Designing a minibinder against a MaoC-like domain protein, one mutation at a time

The target is a MaoC-like domain-containing protein from Chloroflexota, and the binder is an 84-residue minibinder.

Target sequence: MSQVYFEDLEPGDEVGPLPKTPTREQIREYASLSTLSQGRFSSDEDAKGEGLQGMIVPGNMSMSFLSQLLTDWAGPEGHVAKLEVNFRRMVNPGDSLECKAMVTDLGEVDGTNRVTLDAYIENQDGERPVQGIAEVILPNR
Starting binder, the first template: EDFYDDYSMTIDFNEEEMFKVALKRLKKLGNEELISKLEKYYKRRLEYLAKRGRTISFKSEPKFSSEKFEDSIIGYYLNLLKRD

This is the structural model for those sequences.
């Protein structure tokens, strides 16, 4: 596993893409390990009973895709410190997602090398159902 | 038409606290397979850092938050553990 170093970064540097295609089975598995009990996470039929066109991916699950992107990028000596997101559109089973981030700022905060990134998930239609800001701590060489 | 649930969520990552939260949840559920995978992952993580002369150095005060925070932590680990 490679390591990204703070000195090697510039604003505009890109992270990803991390492709995700969530399945109905994956959504049910996630829901079974969480506090999510709503029918919209169980079946298309139950989701329709709730007024939706079909099952949806829980916001917490889609957020975890960005957490994975950033953790994989930060490497074993890096640390994702913070992730804040807005959930702007529903994500459905079978959506072809790309998880991406871009470095927006670099600086030292409290003696640590802190990288600020825009982080987002883009779907097959070019929309961004999940959009946010992350802070990652990276080592020097 | 766009049907969405527009809201925000924030995670402040503390790896030791996250491990404890995830482990507690999995034990409550009785999911022995994921408990085993999580403990093995965390043990390897600590061993890796120790070999490089590092520890999980951020001992912030535990901040217990909403069920949404705990659910997010489960998602994070589920993704990591499935990469085995």
């Amino acid at each position: 596993m490679s390591q990204v170093y703070f000195e090697d970064l510039e604003p505009g540097d890109e992270v990803g893409p991390l492709p995700k295609t969530p399945t109905r089975e994956q959504i049910r598995e996630y829901a079974s390990l969480s506090t999510l009990s709503q029918g919209r996470f169980s079946s298309d039929e139950d989701a329709k009973g709730e007024g939706l066109q079909g099952m949806i991916v829980p916001g917490n699950m889609s957020m975890s895709f960005l957490s994975q992107l950033l953790t994989d990028w930060a490497g074993p000596e890096g640390h994702v410190a913070k992730l804040e997101v807005n959930f702007r559109r529903m994500v459905n089973p079978g959506d072809s997602l790309e998880c991406k981030a871009m470095v927006t700022d670099l600086g030292e905060v409290d003696g640590t090398n802190r990288v600020t990134l825009d982080a987002y998930i883009e779907n097959q239609d070019g929309e961004r159902p999940v959009q946010g800001i992350a802070e990652v701590i990276l080592p020097n060489r | 038409e766009d049907f969405y649930d527009d809201y925000s969520m924030t995670i402040d990552f503390n790896e030791e606290e996250m491990f404890k939260v995830a482990l507690k949840r999995l034990k409550k559920l009785g999911n022995e397979e994921l408990i085993s995978k999580l403990e093995k992952y965390y043990k390897r993580r600590l061993e890796y850092l120790a070999k490089r002369g590092r520890t999980i150095s951020f001992k912030s005060e535990p901040k217990f938050s909403s069920e949404k925070f705990e659910d997010s932590i489960i998602g994070y680990y589920l993704n990591l553990l499935k990469r085995d």

Every structure and every outcome below is computed; nobody has yet checked any of these effects at the bench.

Q: Round 1 makes the mutation F3→L. In the template, F3 sits in the loop at the start of the binder, with its ring against the target's M90. Does a smaller hydrophobic side chain do the same job?

A: Predicted affinity hardly moves, so the template keeps F3. The leucine loses the contact with M90 and only grazes the target's R89. The likely reading is that this end of the binder contributes little, since a clear loss of contact costs nothing noticeable.

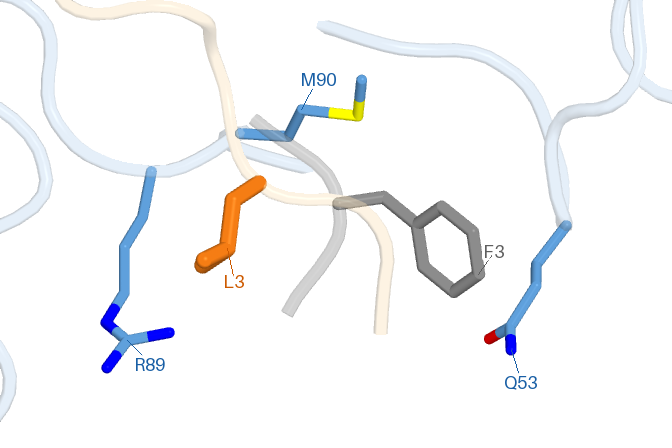
Binder mutation F3→L, with the old side chain in gray, the new one in orange and the target's Q53, R89 and M90 in blue. Dashes in these pictures mark polar contacts in a single prediction; the text counts only contacts that most of the models share.

Q: Round 2 turns to the binder's third helix with D71→Q. The D71 side chain hydrogen-bonds to the target's T35, at both its backbone and its side chain, and lies against S34. The binder's backbone here also bonds to Y30. Can an uncharged, longer side chain replace the aspartate?

A: The mutation comes out behind in the prediction, and D71 stays. Q71 keeps the backbone bond to Y30 and reaches the target's N60 and L36, but both bonds to T35 are gone. Nearby, the binder's R25 switches from the backbone of L33 to T35. The new polar contact probably doesn't make up for the lost ones.

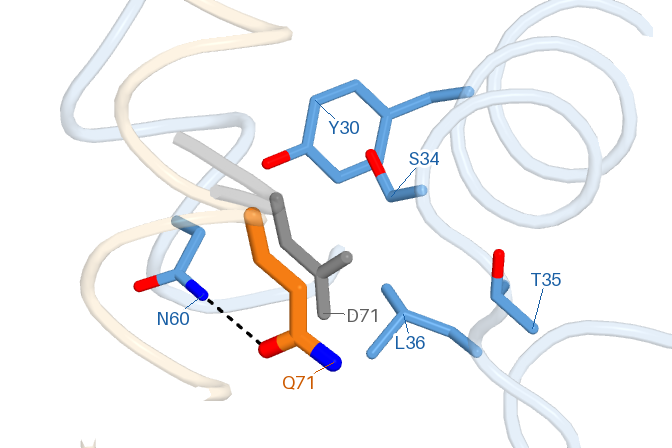
Binder mutation D71→Q, with the target's Y30, S34, T35, L36 and N60.

Q: Round 3 tries E67→S, one helical turn before D71. E67 rests against the target's T35 and makes no hydrogen bond or salt bridge there. Is its size or charge needed?

A: The prediction sees no real difference, and the template stays as it was. The much smaller serine still touches T35, which may be why so little changes.

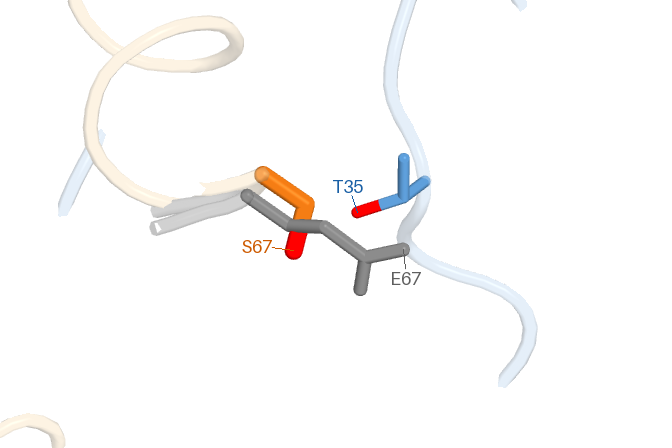
Binder mutation E67→S, with the target's T35.

Q: Round 4 moves to the binder's first strand with Y7→D. Y7 pairs with the target's F87 backbone to backbone, and its ring also lies on F87. What happens when an aromatic side chain becomes a small, charged one?

A: Predicted affinity rises, and D7 joins the template. The backbone pairing with F87 survives, while the ring's contact disappears. The binder's F13 also picks up a contact with L83. On paper this is a loss of hydrophobic contact at position 7, so the contacts don't really explain the gain.

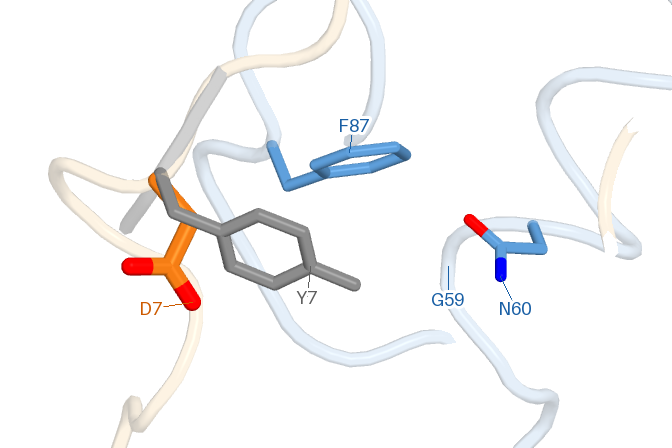
Binder mutation Y7→D, with the target's G59, N60 and F87.

Q: Round 5 returns to position 71 with D71→L. In the current template D71 still bonds to T35 through its side chain and to Y30 through its backbone, and it touches S34 and T35. Could a purely hydrophobic side chain work here?

A: It is predicted to destabilize the complex, and by a large margin, so D71 stays. The model no longer settles on a binding pose it trusts, which leaves no new contacts to read. Leucine can't form the side-chain hydrogen bonds that aspartate makes with T35, and that is the probable problem.

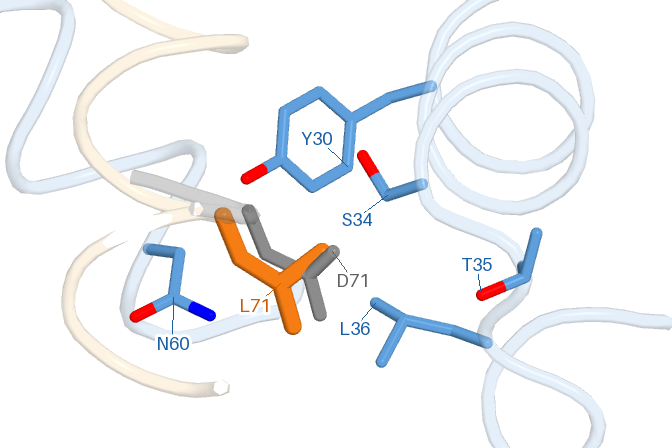
Binder mutation D71→L, with the target's Y30, S34, T35, L36 and N60.

Q: Round 6 makes D12→G, near the end of the first strand. D12 lies against the target's K82, a negative side chain beside a positive one. Does the binder need it?

A: The predicted effect is negative, and the template keeps D12. The glycine makes only slight contact with A81 and K82, and F13 loses its touch on L83. With no side chain, glycine gives up the favorable charge near K82, which would fit the drop.

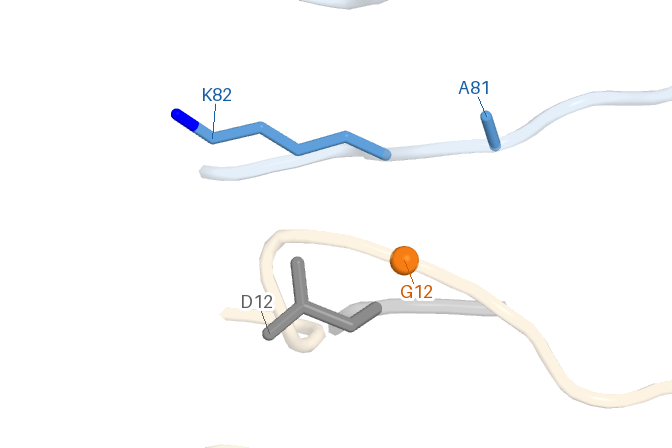
Binder mutation D12→G, with the target's A81 and K82.

Q: Round 7 tries the same kind of swap at the other end of that strand, with D6→G. D6 has only a marginal contact with the target's F87. Does removing this side chain matter?

A: This one comes out ahead in the prediction, and G6 joins D7 in the template. Residue 6 now pairs with F87 backbone to backbone. Glycine's lack of a side chain may make that closer pairing easier, an advantage D12→G didn't show.

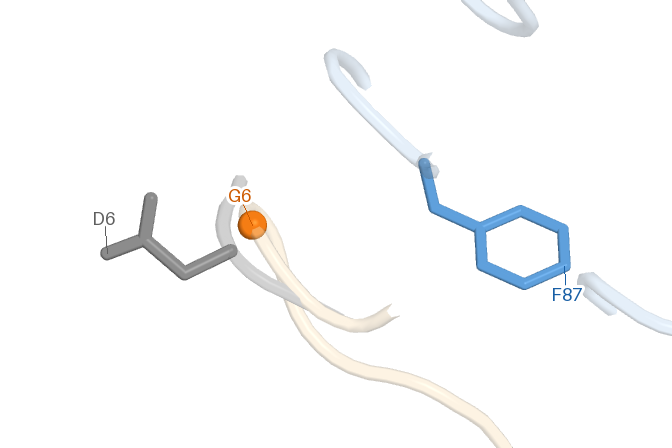
Binder mutation D6→G, with the target's F87.

Q: Round 8 makes D5→V, right beside the new glycine. D5 only just meets the target's F87. Is a hydrophobic, strand-friendly residue an improvement?

A: Predicted affinity stays level, and D5 is kept. V5 does gain contact, lying against the target's R88 and R89. But it also gives up a negative charge close to two positive residues, and the two effects may roughly cancel.

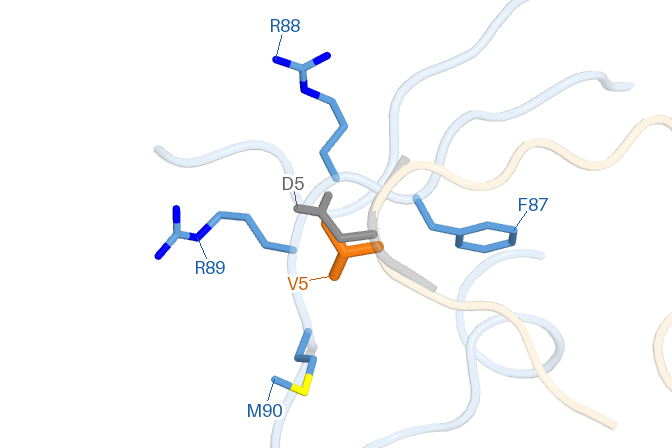
Binder mutation D5→V, with the target's F87, R88, R89 and M90.

Q: Round 9 reverses a charge on the second helix with R45→E. The R45 side chain hydrogen-bonds to the target's backbone at P76 and G78. How much does the complex rely on it?

A: Surprisingly little, it seems: the prediction puts the two designs about even, and the template keeps R45. E45 has no lasting contact with the target, and the salt bridges from the binder's R52 and R54 to the target's E77 vanish too. The contacts alone would suggest a loss, so they don't account for this result.

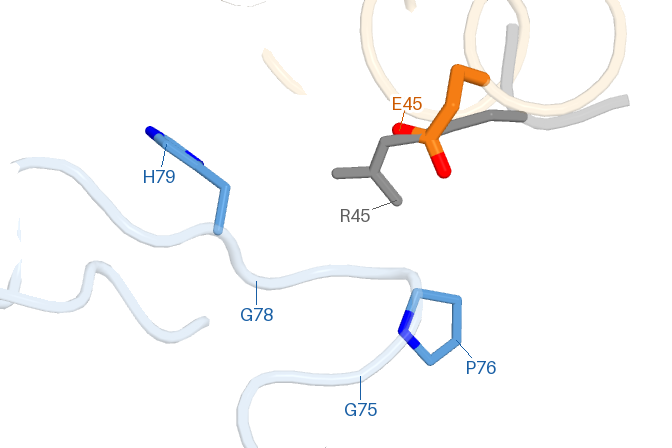
Binder mutation R45→E, with the target's G75, P76, G78 and H79.

Q: Round 10 enlarges a hydrophobic residue on the same helix, with L34→F. L34 rests on the target's L33. Would a bulkier aromatic side chain cover it better?

A: It is predicted to weaken binding, and L34 stays. F34 still sits on L33, but two hydrogen bonds elsewhere are lost: R45 to the backbone of G78, and Y76 to T71. The extra bulk may shift the binder slightly, though the contacts can't prove it.

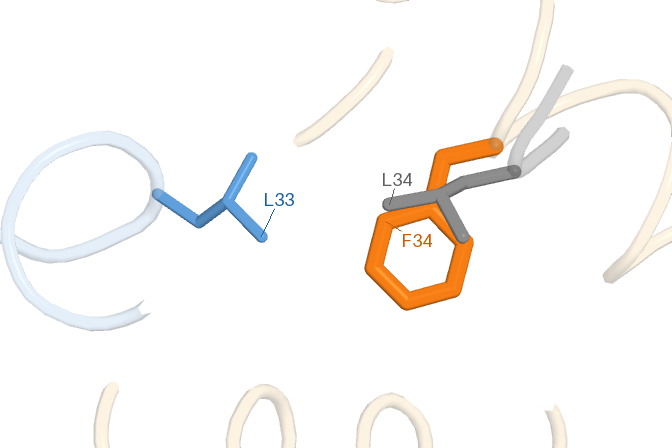
Binder mutation L34→F, with the target's L33.

Q: Round 11 goes back to position 67 with E67→Y. Serine was tolerated here, and the template's E67 still touches the target's T35. What about a large aromatic residue?

A: Predicted affinity falls, so E67 remains. Y67 finds no stable contact with the target, and the hydrogen bond between Y76 and T71 goes as well, while M9 gains a contact with N60. The small serine kept its hold on T35 and the tyrosine doesn't, so size is the likely difficulty.

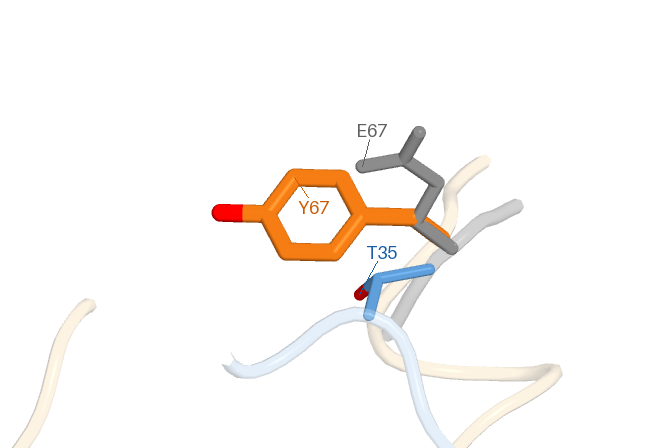
Binder mutation E67→Y, with the target's T35.

Q: Round 12 makes T10→D, in the middle of the first strand. T10 lies across the target's K82 and E84, one positive and one negative. Which neighbor matters more to an aspartate?

A: The mutation is predicted to destabilize the complex severely, and T10 stays. D10 loses K82 and remains against E84. Two negative side chains side by side should repel each other, which makes a plausible cause.

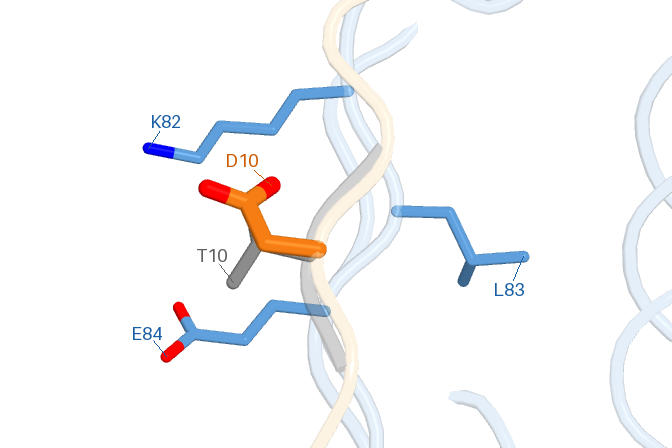
Binder mutation T10→D, with the target's K82, L83 and E84.

Q: Round 13 adds a single hydroxyl group, with F58→Y. F58 is in a loop, with its ring on the target's H79. Does the added polarity help or hurt?

A: Neither, as far as the prediction can tell, and the template keeps F58. Y58 no longer holds any steady contact with the target. That suggests the touch on H79 was worth little to begin with.

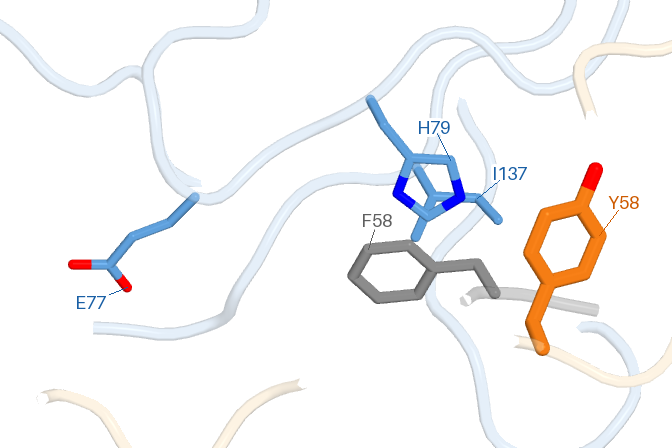
Binder mutation F58→Y, with the target's E77, H79 and I137.

Q: Round 14 makes Y76→R on the third helix. Y76 lies over the target's S67 and T71 and hydrogen-bonds to T71. Can a long, charged side chain stand in for it?

A: The predicted effect is negative, and Y76 stays. R76 still rests on S67 but loses T71 entirely, hydrogen bond included. F13 gains a backbone bond to H79, which evidently isn't enough. A flexible charged chain is probably a poor substitute for a flat aromatic ring here.

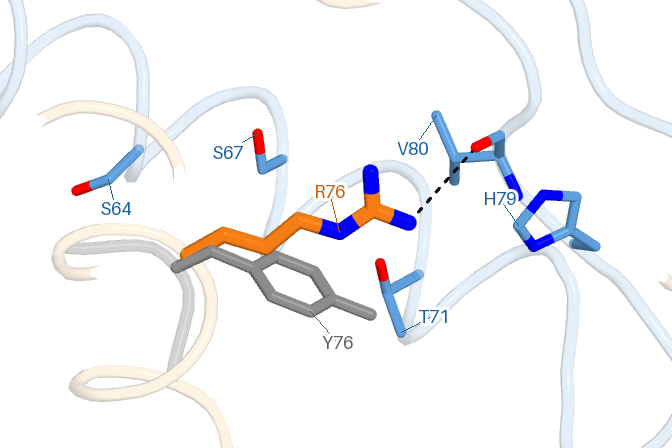
Binder mutation Y76→R, with the target's S64, S67, T71, H79 and V80.

Q: Round 15 tries the other common positive residue at the same place, Y76→K. The template's Y76 has the same contacts with S67 and T71 as before. Does lysine fare any differently?

A: It falls far behind in the prediction, further than arginine did, and the template is unchanged. K76 touches T71 but loses S67 and the hydrogen bond. The first strand also shifts its pairing: the backbone bonds from D7 to F87 and from M9 to V85 give way to new ones at T10 and D12. Losing the aromatic ring is again the simplest explanation.

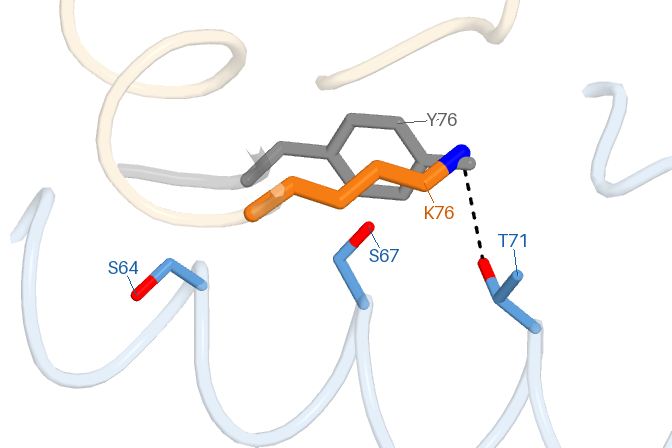
Binder mutation Y76→K, with the target's S64, S67 and T71.

Q: Round 16 makes K82→L, near the end of the third helix. The binder's K82 forms a salt bridge with the target's E29. Can a hydrophobic side chain replace it?

A: Predicted affinity drops, and K82 stays. L82 has only a faint contact with E29. Leucine has no charge to offer a glutamate, so the lost salt bridge is the likely cause.

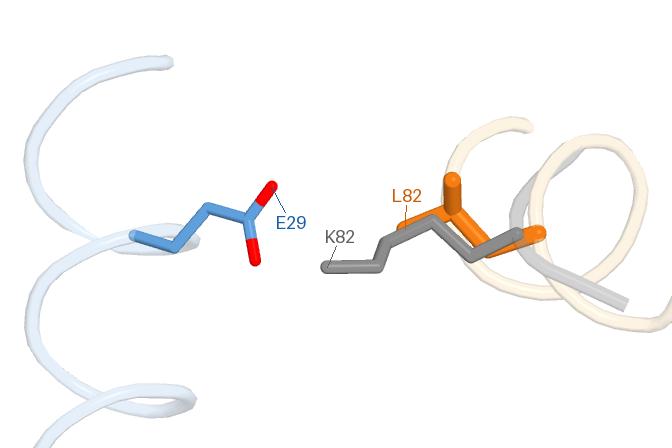
Binder mutation K82→L, with the target's E29.

Q: Round 17 reverses another charge, with R54→E. R54 sits in a loop, where its side chain forms a salt bridge with the target's E77 and hydrogen-bonds to the backbone of N140. Is this as important as the contact at K82?

A: Apparently not. The prediction shows no meaningful change, and the template keeps R54. E54 has no steady partner on the target, but F13 and E15 each gain a hydrogen bond to H79. Those gains may offset the loss.

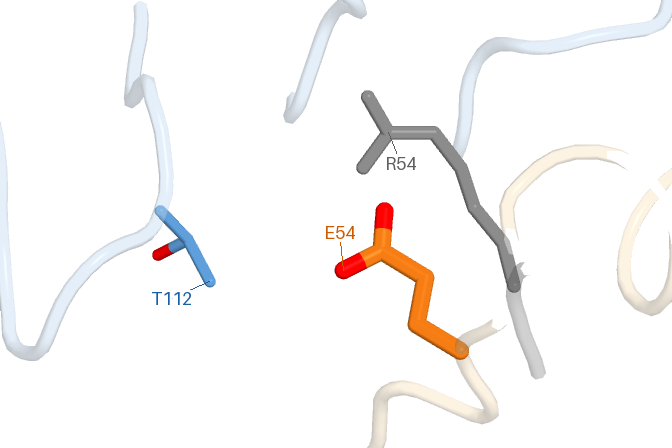
Binder mutation R54→E, with the old binder laid onto the new pose and the target's T112 drawn.

Q: Round 18 makes S72→F, next to D71 on the third helix. The small S72 hydrogen-bonds to the target's N60. Is that bond worth more than a large hydrophobic ring?

A: The ring is predicted to stabilize the complex, and F72 enters the template. It covers the target's M63, S64 and S67, and the binder's I56 now reaches H79. In exchange, the bond to N60 is lost, along with M9's contact with F87 and I11's with M63. Greater hydrophobic contact, especially with M63, probably outweighs one polar bond.

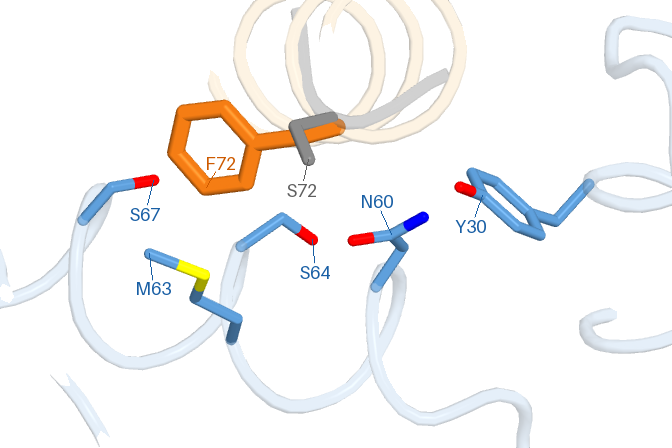
Binder mutation S72→F, with the target's Y30, N60, M63, S64 and S67.

The best design overall is therefore the one from round 18, which carries D6→G, Y7→D and S72→F. Its predicted improvement over the starting binder is large, and its interface is modelled with confidence.

Final binder: EDFYDGDSMTIDFNEEEMFKVALKRLKKLGNEELISKLEKYYKRRLEYLAKRGRTISFKSEPKFSSEKFEDFIIGYYLNLLKRD

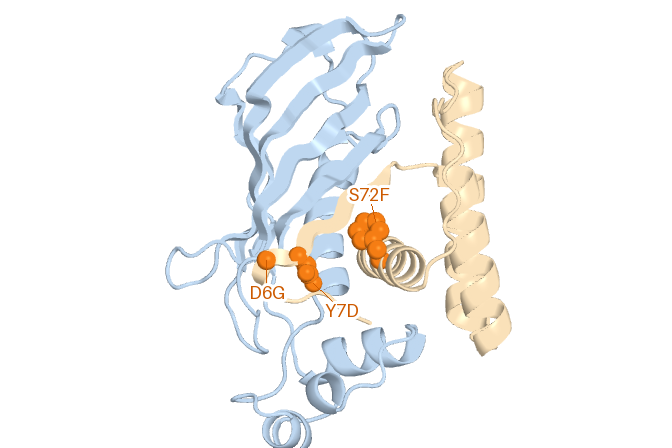
The whole final complex, with the target in pale blue, the binder in pale orange and the side chains that differ from the start as orange spheres.

So what does this target want from a binder? The predictions favor two surfaces working together: a strand that pairs with the target's edge from L83 to F87, and a helix that lies over Y30 to T35 and M63 to T71.

On the helix, position 71 wants aspartate, whose side chain bonds to T35; glutamine is predicted to be worse and leucine much worse. Position 76 wants an aromatic residue over S67 and T71, not arginine or lysine. Position 72 favors a large hydrophobic ring against M63, though phenylalanine is the only replacement tried. Position 82 wants a positive charge facing E29. Position 67 accepts glutamate or serine, but not a bulky tyrosine.

On the strand, position 10 should avoid a negative charge beside E84, and threonine serves well. Position 12 does better with aspartate near K82 than with glycine. Position 6 favors glycine, and position 7 favors aspartate over tyrosine, for reasons the contacts leave open. On the second helix, position 34 prefers leucine to phenylalanine against L33.

Positions 3, 5, 45, 54 and 58 each tolerated the one change tried, so they look like less critical places, even where they make visible contacts. That is a useful caution: a salt bridge in a model isn't always one the predicted affinity depends on. Other contacts, such as R83 with D72 or N79 with S64, look sensible but were never varied, so their importance remains untested even in prediction.